Designing a nanobody against a SWIM-type domain-containing protein

Target, a SWIM-type domain-containing protein from a Candidatus Aenigmatarchaeota archaeon: MLREINLKYNSRIMEKLSVEIVQKGKLLVELGKVSKDLDTEKRVYFSVEGEEEEHSVIFEKGNKEWKCDCKYNSLHNRLCSHIYACMLKEKLI

Starting nanobody, numbered sequentially along the chain: DVQLVESGGGLVQAGGSLRVSCAASGRLSRYRLMGWFRQAPGKEREFVAAIRSYGGSTYYADSVKGRFTISRDSAKNTVYLQMNSLKPEDTAVYYCAANQKQLRFYLDEEEVYNYWGQGTQVTVSS

This is the structural model for those sequences.
Amino acid sequence: MLREINLKYNSRIMEKLSVEIVQKGKLLVELGKVSKDLDTEKRVYFSVEGEEEEHSVIFEKGNKEWKCDCKYNSLHNRLCSHIYACMLKEKLI
Amino acid sequence: DVQLVESGGGLVQAGGSLRVSCAASGRLSRYRLMGWFRQAPGKEREFVAAIRSYGGSTYYADSVKGRFTISRDSAKNTVYLQMNSLKPEDTAVYYCAANQKQLRFYLDEEEVYNYWGQGTQVTVSS
């Protein structure tokens, strides 16, 4: 289910990703900075350890939307490296 | 093992104040998110307040903003809820809740908390 949902988002989102977001996201996974905290009927919760602080990432199962509390995502509605890392860890991309 | 024990409940007159406490087993820093919920008779349990360990950010239900203050004392492994200007509708069993992870979304939902206390009764008389 998550893989199918992210295929939909991936085709459009991948066209707009910067090299920096991809590189940072891959590094976060390699360094073990991504944790899945909760997986409920409504959503999946992740923690991602950033350079200065830990960030929360969620996936809303109902509307298939990813959100992160970092400024890049919360202020600009863009896929951040934290979300990218969660997608990678879940093998959705 | 995590244990949360509430105390400080009791009977208080409307307009009065009361402080409830939640003692946590282990070091308080292990519980990066802590909060209070309450349940009045015949009603669903509802969110009251939450506090995160890093940054000390606090969050309140609209019904208690300006009247209640959540705080923590790491030296005592204790989280407090100071309740001022109490109303009869504040009568409820107050539950302490926690998570060892520092979550930032949906802090008013019970699913976010994986440790719970047994509750302490607060009764506000007219």
């Amino acid at each position: 289910m998550l893989r199918e949902i992210n295929l939909k988002y991936n085709s459009r989102i991948m066209e707009k990703l910067s090299v920096e977001i991809v590189q940072k996201g891959k590094l976060l996974v390699e360094l073990g900075k991504v944790s899945k905290d909760l997986d409920t009927e409504k959503r999946v919760y992740f923690s991602v350890e950033g350079e200065e602080e830990e960030h929360s990432v969620i996936f809303e199962k109902g509307n298939k939307e990813w959100k992160c509390d970092c400024k890049y995502n919360s202020l600009h509605n863009r896929l951040c490296s934290h979300i990218y890392a969660c997608m990678l860890k879940e093998k959705l991309i | 093992d995590v244990q949360l024990v509430e105390s400080g409940g009791g009977l208080v007159q409307a307009g009065g104040s009361l402080r409830v406490s939640c003692a946590a087993s282990g070091r308080l820093s292990r519980y990066r998110l802590m909060g209070w919920f309450r349940q009045a008779p015949g009603k669903e349990r509802e969110f009251v307040a939450a506090i995160r360990s890093y940054g000390g950010s606090t969050y309140y239900a609209d019904s208690v903003k300006g009247r209640f203050t959540i705080s923590r004392d790491s030296a005592k492994n204790t989280v407090y809820l100071q309740m001022n200007s109490l109303k009869p509708e504040d009568t409820a069993v107050y539950y302490c809740a926690a998570n060892q992870k520092q979550l930032r979304f949906y802090l008013d939902e019970e699913e976010v908390y994986n440790y719970w206390g047994q509750g302490t009764q607060v009764t506000v008389s007219s």

Nothing here comes from a measurement; every structure and every effect on binding is predicted.

Round 1. Does Q102A+R104Y impair binding? In the starting binder's CDR3, both residues make backbone hydrogen bonds to target S56, and R104 also rests against S56 and forms a salt bridge with target D69. Prediction: no, binding improves, and this variant becomes the reference. A102 bonds through the backbone to target E54, while Y104 keeps the S56 bond and lies against D69. Binder R52 takes over the salt bridge to D69, which may make up for the lost arginine. Neither swap can be credited separately.

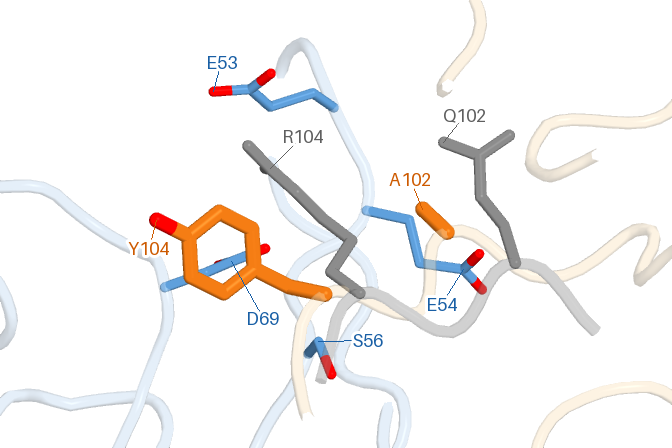
Q102A+R104Y near target E53, E54, S56 and D69, with old side chains gray, new ones orange and target residues blue. Here and below, any dashes link polar atoms that lie close in one sampled model; a bond that most other predictions lack is treated as absent in the text.

Round 2. Is K101S+V112Y worth making? Both sit in CDR3, where K101 packs and pairs its charge with target D37, and V112 rests on target Y45. Prediction: probably not, as binding falls sharply. No reliable bound arrangement emerges. Serine gives up the positive charge and tyrosine may crowd a site that fits valine, so either could be responsible.

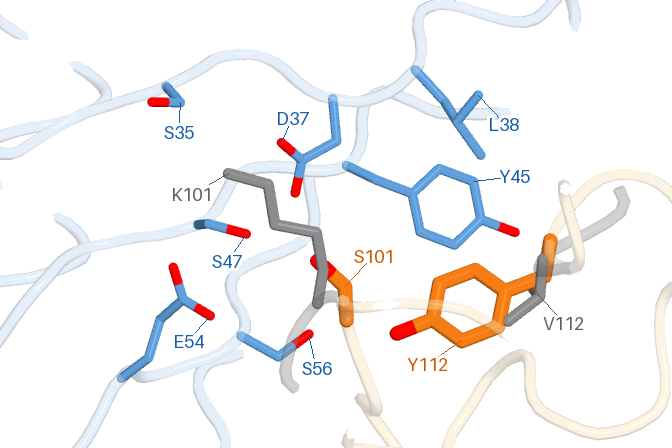
K101S+V112Y laid onto the earlier design's pose, near target D37, L38, Y45 and S47.

Round 3. Would R52Y tighten or loosen the grip on the target? Binder R52, in CDR2, forms the salt bridge with target D69. Prediction: loosen it greatly. The variant has no dependable placement on the target. A neutral, bulky ring is probably a poor substitute for a flexible positive side chain beside this acidic loop residue.

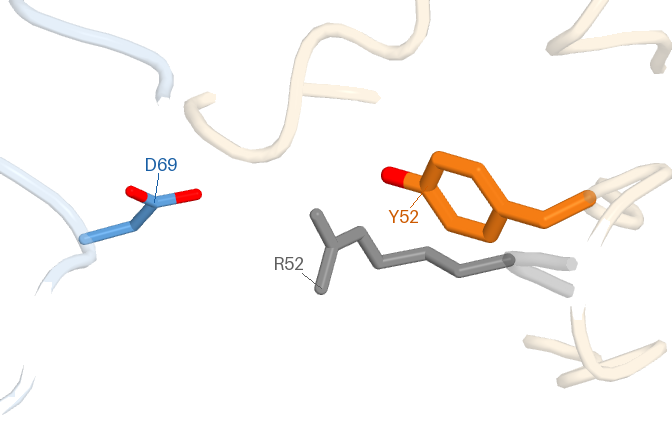
R52Y beside target D69.

Round 4. Is L103F+Y106F a gain or a loss for binding? In CDR3, L103 only grazes target D37 and S56, while Y106 lies against target R43, I58 and E60 and hydrogen-bonds to E60. Prediction: seemingly a wash, so the reference stays. F103 settles against target D37 and Y45, and F106 keeps the packing without the hydrogen bond. The added contact may offset the missing hydroxyl, or neither may matter much. Binder R52 also loses its bridge to D69, so that bridge alone may not explain round 3.

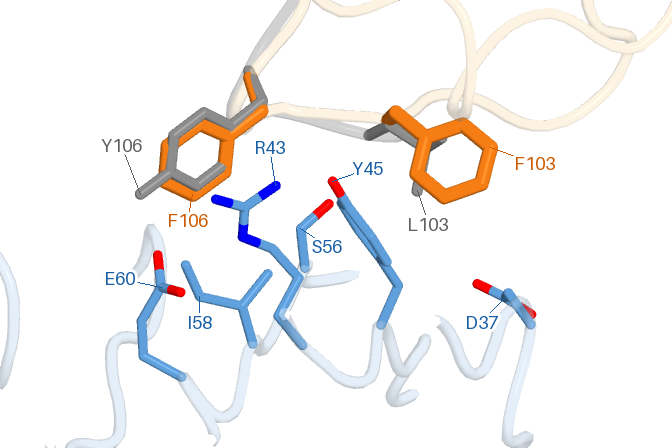
L103F+Y106F among target D37, R43, Y45, S56, I58 and E60.

Round 5. What happens to binding if we go with A102L? The binder's A102 meets target E54 through a backbone hydrogen bond. Prediction: it is roughly unchanged, and alanine stays. The backbone bond shifts to target S56. Binder L103 gains packing with target Y45 and binder E111 a hydrogen bond to target T40, while the R52 bridge again disappears. Position 102 seems to work mainly through its backbone, which would explain why a larger side chain adds little.

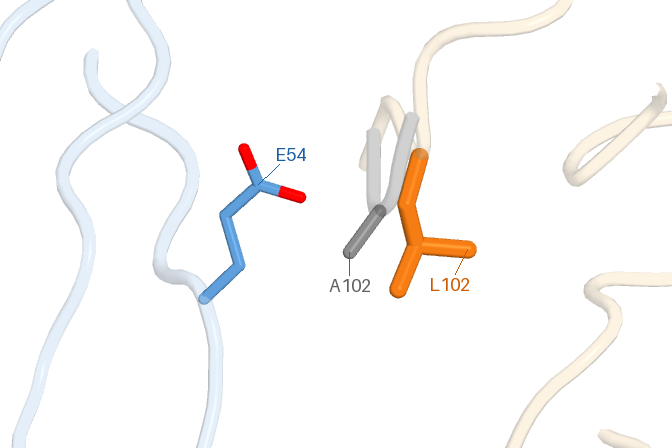
A102L beside target E54.

Round 6. Does K101R bind worse than the reference? The binder's K101 lies against target D37 and forms a salt bridge with it. Prediction: no, it binds far better and becomes the reference. R101 keeps those contacts, adds a salt bridge to target E54, hydrogen-bonds to target S35 and packs against target S47. Binder Y54 also comes to rest on E54. Arginine's broad guanidinium group can probably serve acidic and polar partners on neighboring strands at once, which lysine's single amino group does less well.

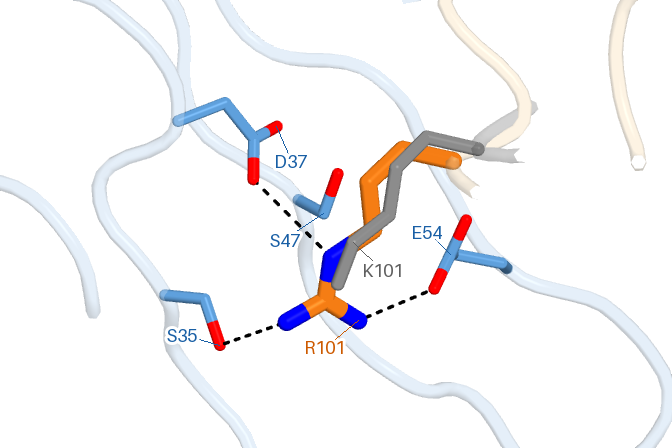
K101R among target S35, D37, S47 and E54.

Round 7. Does R52Y+Y54I impair binding? In the binder's CDR2, R52 pairs with target D69, and Y54 lies against target E53 and E54. Prediction: yes, severely. No convincing complex forms. R52Y was already very damaging alone and could account for this, so we learn little about isoleucine at 54.

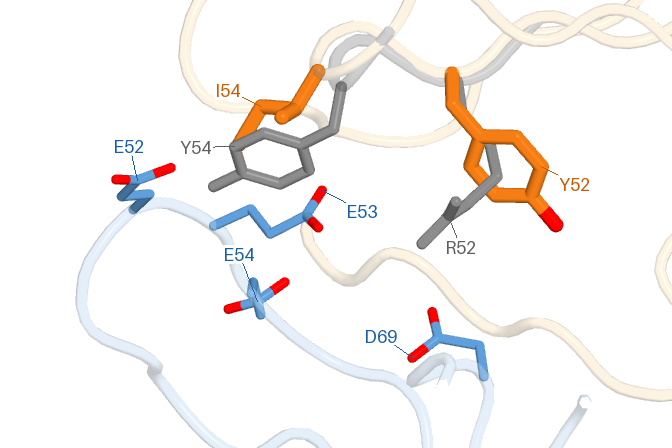
R52Y+Y54I laid onto the earlier design's pose, near target E52, E53, E54 and D69.

Round 8. Is Y54R+R101G worth trying? Binder Y54 leans on target E53 and E54, while R101 engages target S35, D37, S47 and E54. Prediction: probably not, since binding falls. R54 keeps the packing and hydrogen-bonds to the backbone of target E52, but G101 only brushes D37 and S47. Binder A102 trades its backbone bond to E54 for one to S47, and binder Y106 loses its packing against target E60. Losing R101's network is the likely cost, perhaps softened by the new positive charge at 54.

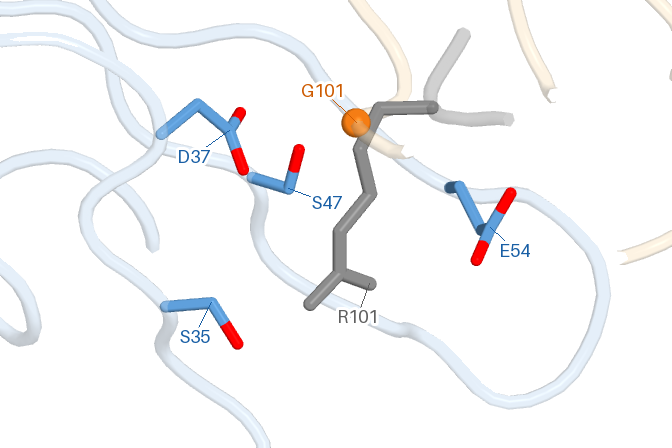
The R101G swap among target S35, D37, S47 and E54.

Round 9. Would R101Y+Y106V tighten or loosen the grip? Binder R101 bridges target D37 and E54, and Y106 covers target R43, I58 and E60. Prediction: loosen it a great deal. The binder finds no well-defined position. One swap removes a charge from an acidic patch and the other replaces a broad ring with a short branch. Both are plausible causes, and this round cannot separate them.

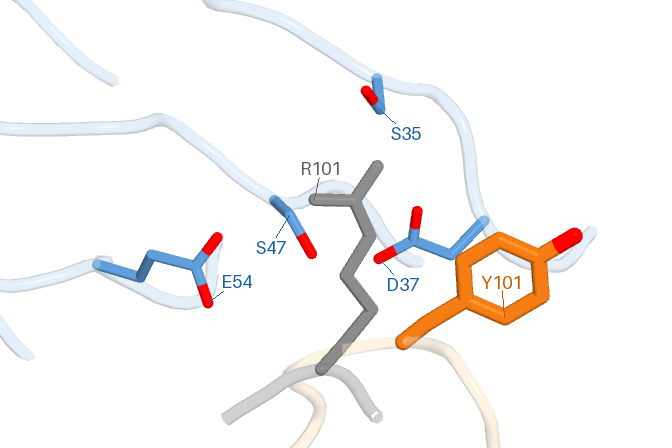
The R101Y swap near target S35, D37, S47 and E54.

Round 10. Is R101Q a gain or a loss? Besides its salt bridges to target D37 and E54, binder R101 hydrogen-bonds to target S35 and touches S47. Prediction: seemingly a large loss. The binder's placement becomes uncertain. Glutamine can hydrogen-bond but is shorter and neutral, which suggests that polarity alone cannot replace arginine's charge and reach. Glycine did less harm in round 8, although it had R54 alongside it.

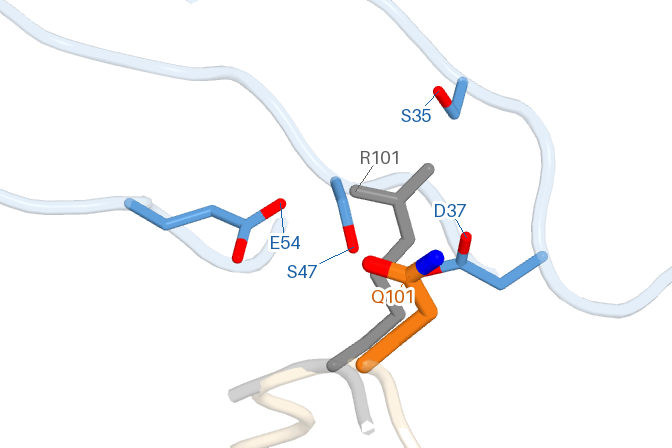
R101Q near target S35, D37, S47 and E54.

Round 11. What happens if we go with R101K+L103D? Binder R101 spans target D37 and E54, while L103 lightly touches target D37, Y45, S47 and S56. Prediction: binding gets much weaker. No trustworthy pose remains. Returning to lysine undoes the gain of round 6, but the earlier lysine design still docked, and this one differs from it only by L103D. The aspartate therefore appears to do further harm, probably through repulsion from D37.

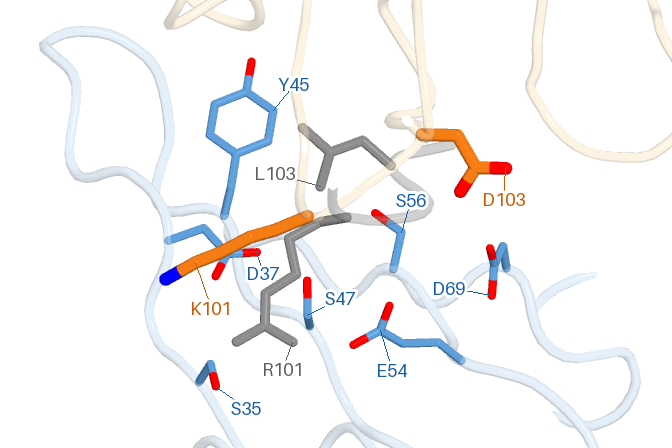
R101K+L103D near target D37, Y45, S47, E54 and S56.

Round 12. Does F105Y+Y106S bind worse than the reference? In CDR3, F105 nestles against target S56, I58, K67 and C68, and Y106 packs against target R43 and I58 while bonding to E60. Prediction: yes, far worse. The complex cannot be modelled with confidence. Serine removes the ring at 106, as valine did in round 9, whereas phenylalanine was tolerated in round 4. That hints at a need for an aromatic residue, though the added hydroxyl at 105 may also fit badly.

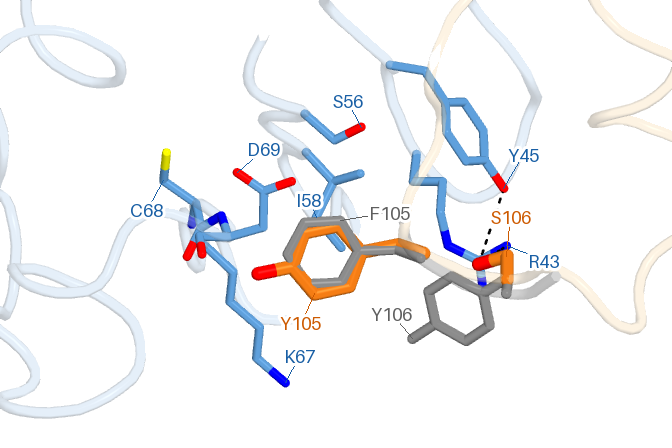
F105Y+Y106S near target R43, S56, I58, K67, C68 and D69.

Round 13. Does Y54F+Y104R impair binding? Binder Y54 rests on target E53 and E54, while Y104 makes a backbone hydrogen bond to target S56 and lies against D69. Prediction: yes, heavily. F54 has no lasting contact with the target. R104 keeps the tyrosine's contacts but does not recover its original salt bridge to D69, and binder R52 loses its own. Binder A102 shifts its backbone bond from E54 to S56. CDR2 seems to disengage, but it is unclear which swap causes that.

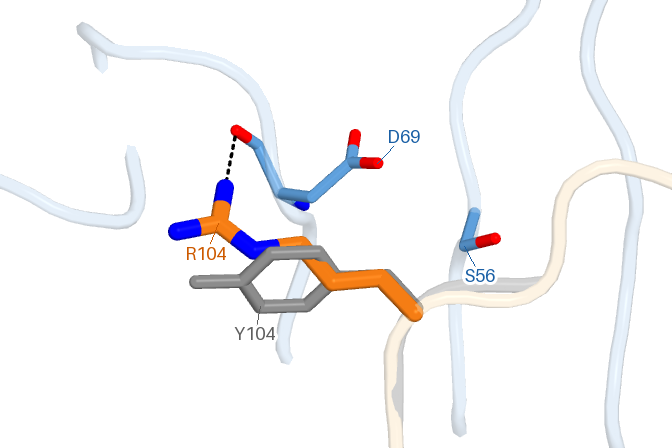
The Y104R swap beside target S56 and D69.

Round 14. Is V112L worth making? The binder's V112 sits against the ring of target Y45. Prediction: probably not, as binding drops steeply. L112 still touches Y45 and also reaches target L38, but neighboring binder E111 loses its salt bridge to target R43 and both its hydrogen bond and its packing with Y45. The longer side chain apparently displaces E111, so the extra hydrophobic contact costs more than it brings.

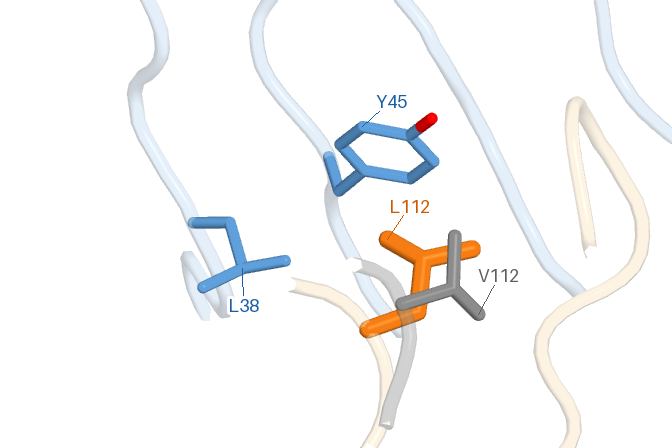
V112L beside target L38 and Y45.

Round 15. Would R32K+E109K tighten or loosen the grip? R32, in CDR1, packs and forms a salt bridge with target E54, and E109, in CDR3, pairs with target R43. Prediction: tighten it, making this variant the reference. K32 keeps only the packing, and K109 has no stable target contact. Binder R101 gains a hydrogen bond to target S47 but loses its D37 bridge. Binder A102 adds packing against E54 and a backbone bond to target S56, while Y54 and Y104 lose packing against target E54 and D69, respectively. These contacts do not clearly explain the gain, though a more positive binder may suit this largely acidic face.

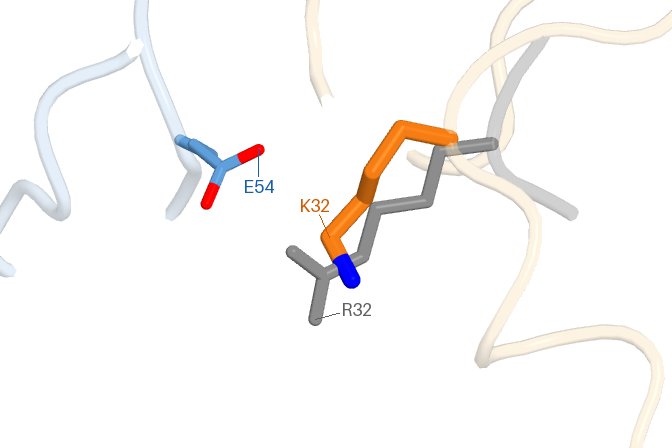
The R32K swap beside target E54.

Round 16. Is Y54D+V112L a gain or a loss? Binder Y54 now leans on target E53, and V112 still rests on target Y45. Prediction: seemingly a large loss, so the reference stays. No credible docking results. V112L was already costly alone, and an aspartate next to the target's run of glutamates, E52 to E54, could add repulsion.

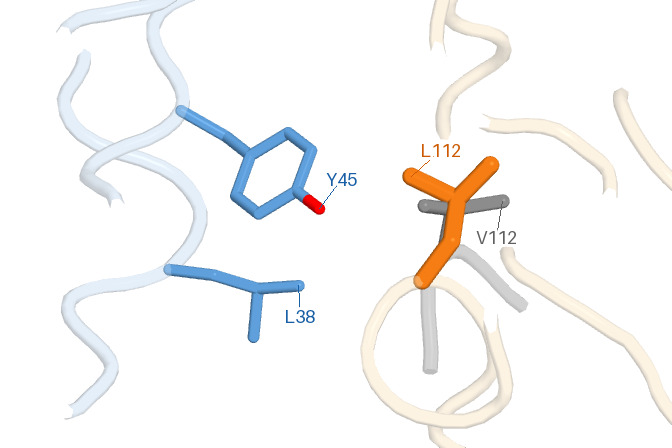
The V112L swap near target L38 and Y45.

The best design overall comes from round 15 and carries R32K+K101R+Q102A+R104Y+E109K. It is predicted to bind far better than the start, with a confidently modelled interface.

Final nanobody: DVQLVESGGGLVQAGGSLRVSCAASGRLSRYKLMGWFRQAPGKEREFVAAIRSYGGSTYYADSVKGRFTISRDSAKNTVYLQMNSLKPEDTAVYYCAANQRALYFYLDKEEVYNYWGQGTQVTVSS

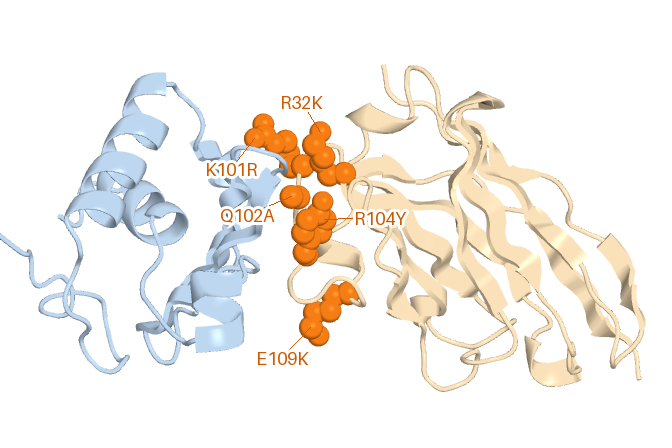
The whole final complex, with the target pale blue, the binder pale orange and side chains that differ from the start as orange spheres.

The predictions favor a binder that meets this target's acidic residues with positive charge and covers its strands with CDR3. Arginine at binder 101, between target D37 and E54, gives the clearest gain from a single swap. Arginine is also favored at binder 52, where it pairs with target E53 and D69 in the final design, with tyrosine at 54 resting on E53. Lysines at 32 and 109 help as a pair, for uncertain reasons.

Along CDR3, positions 102 and 104 supply backbone hydrogen bonds to the target strand bearing E54 and S56. Alanine or leucine serves at 102, and the best designs have tyrosine at 104. Position 103 accepts leucine or, apparently, phenylalanine. F105 and an aromatic residue at 106 cover the patch around target I58, while compact V112 leaves room for binder E111 to engage target R43 and Y45.

The predictions argue against a neutral residue at 101, tyrosine at 52, aspartate at 103 and a larger side chain at 112. Small residues at 106 and aspartate at 54 also look unfavorable, although they appear only alongside other swaps.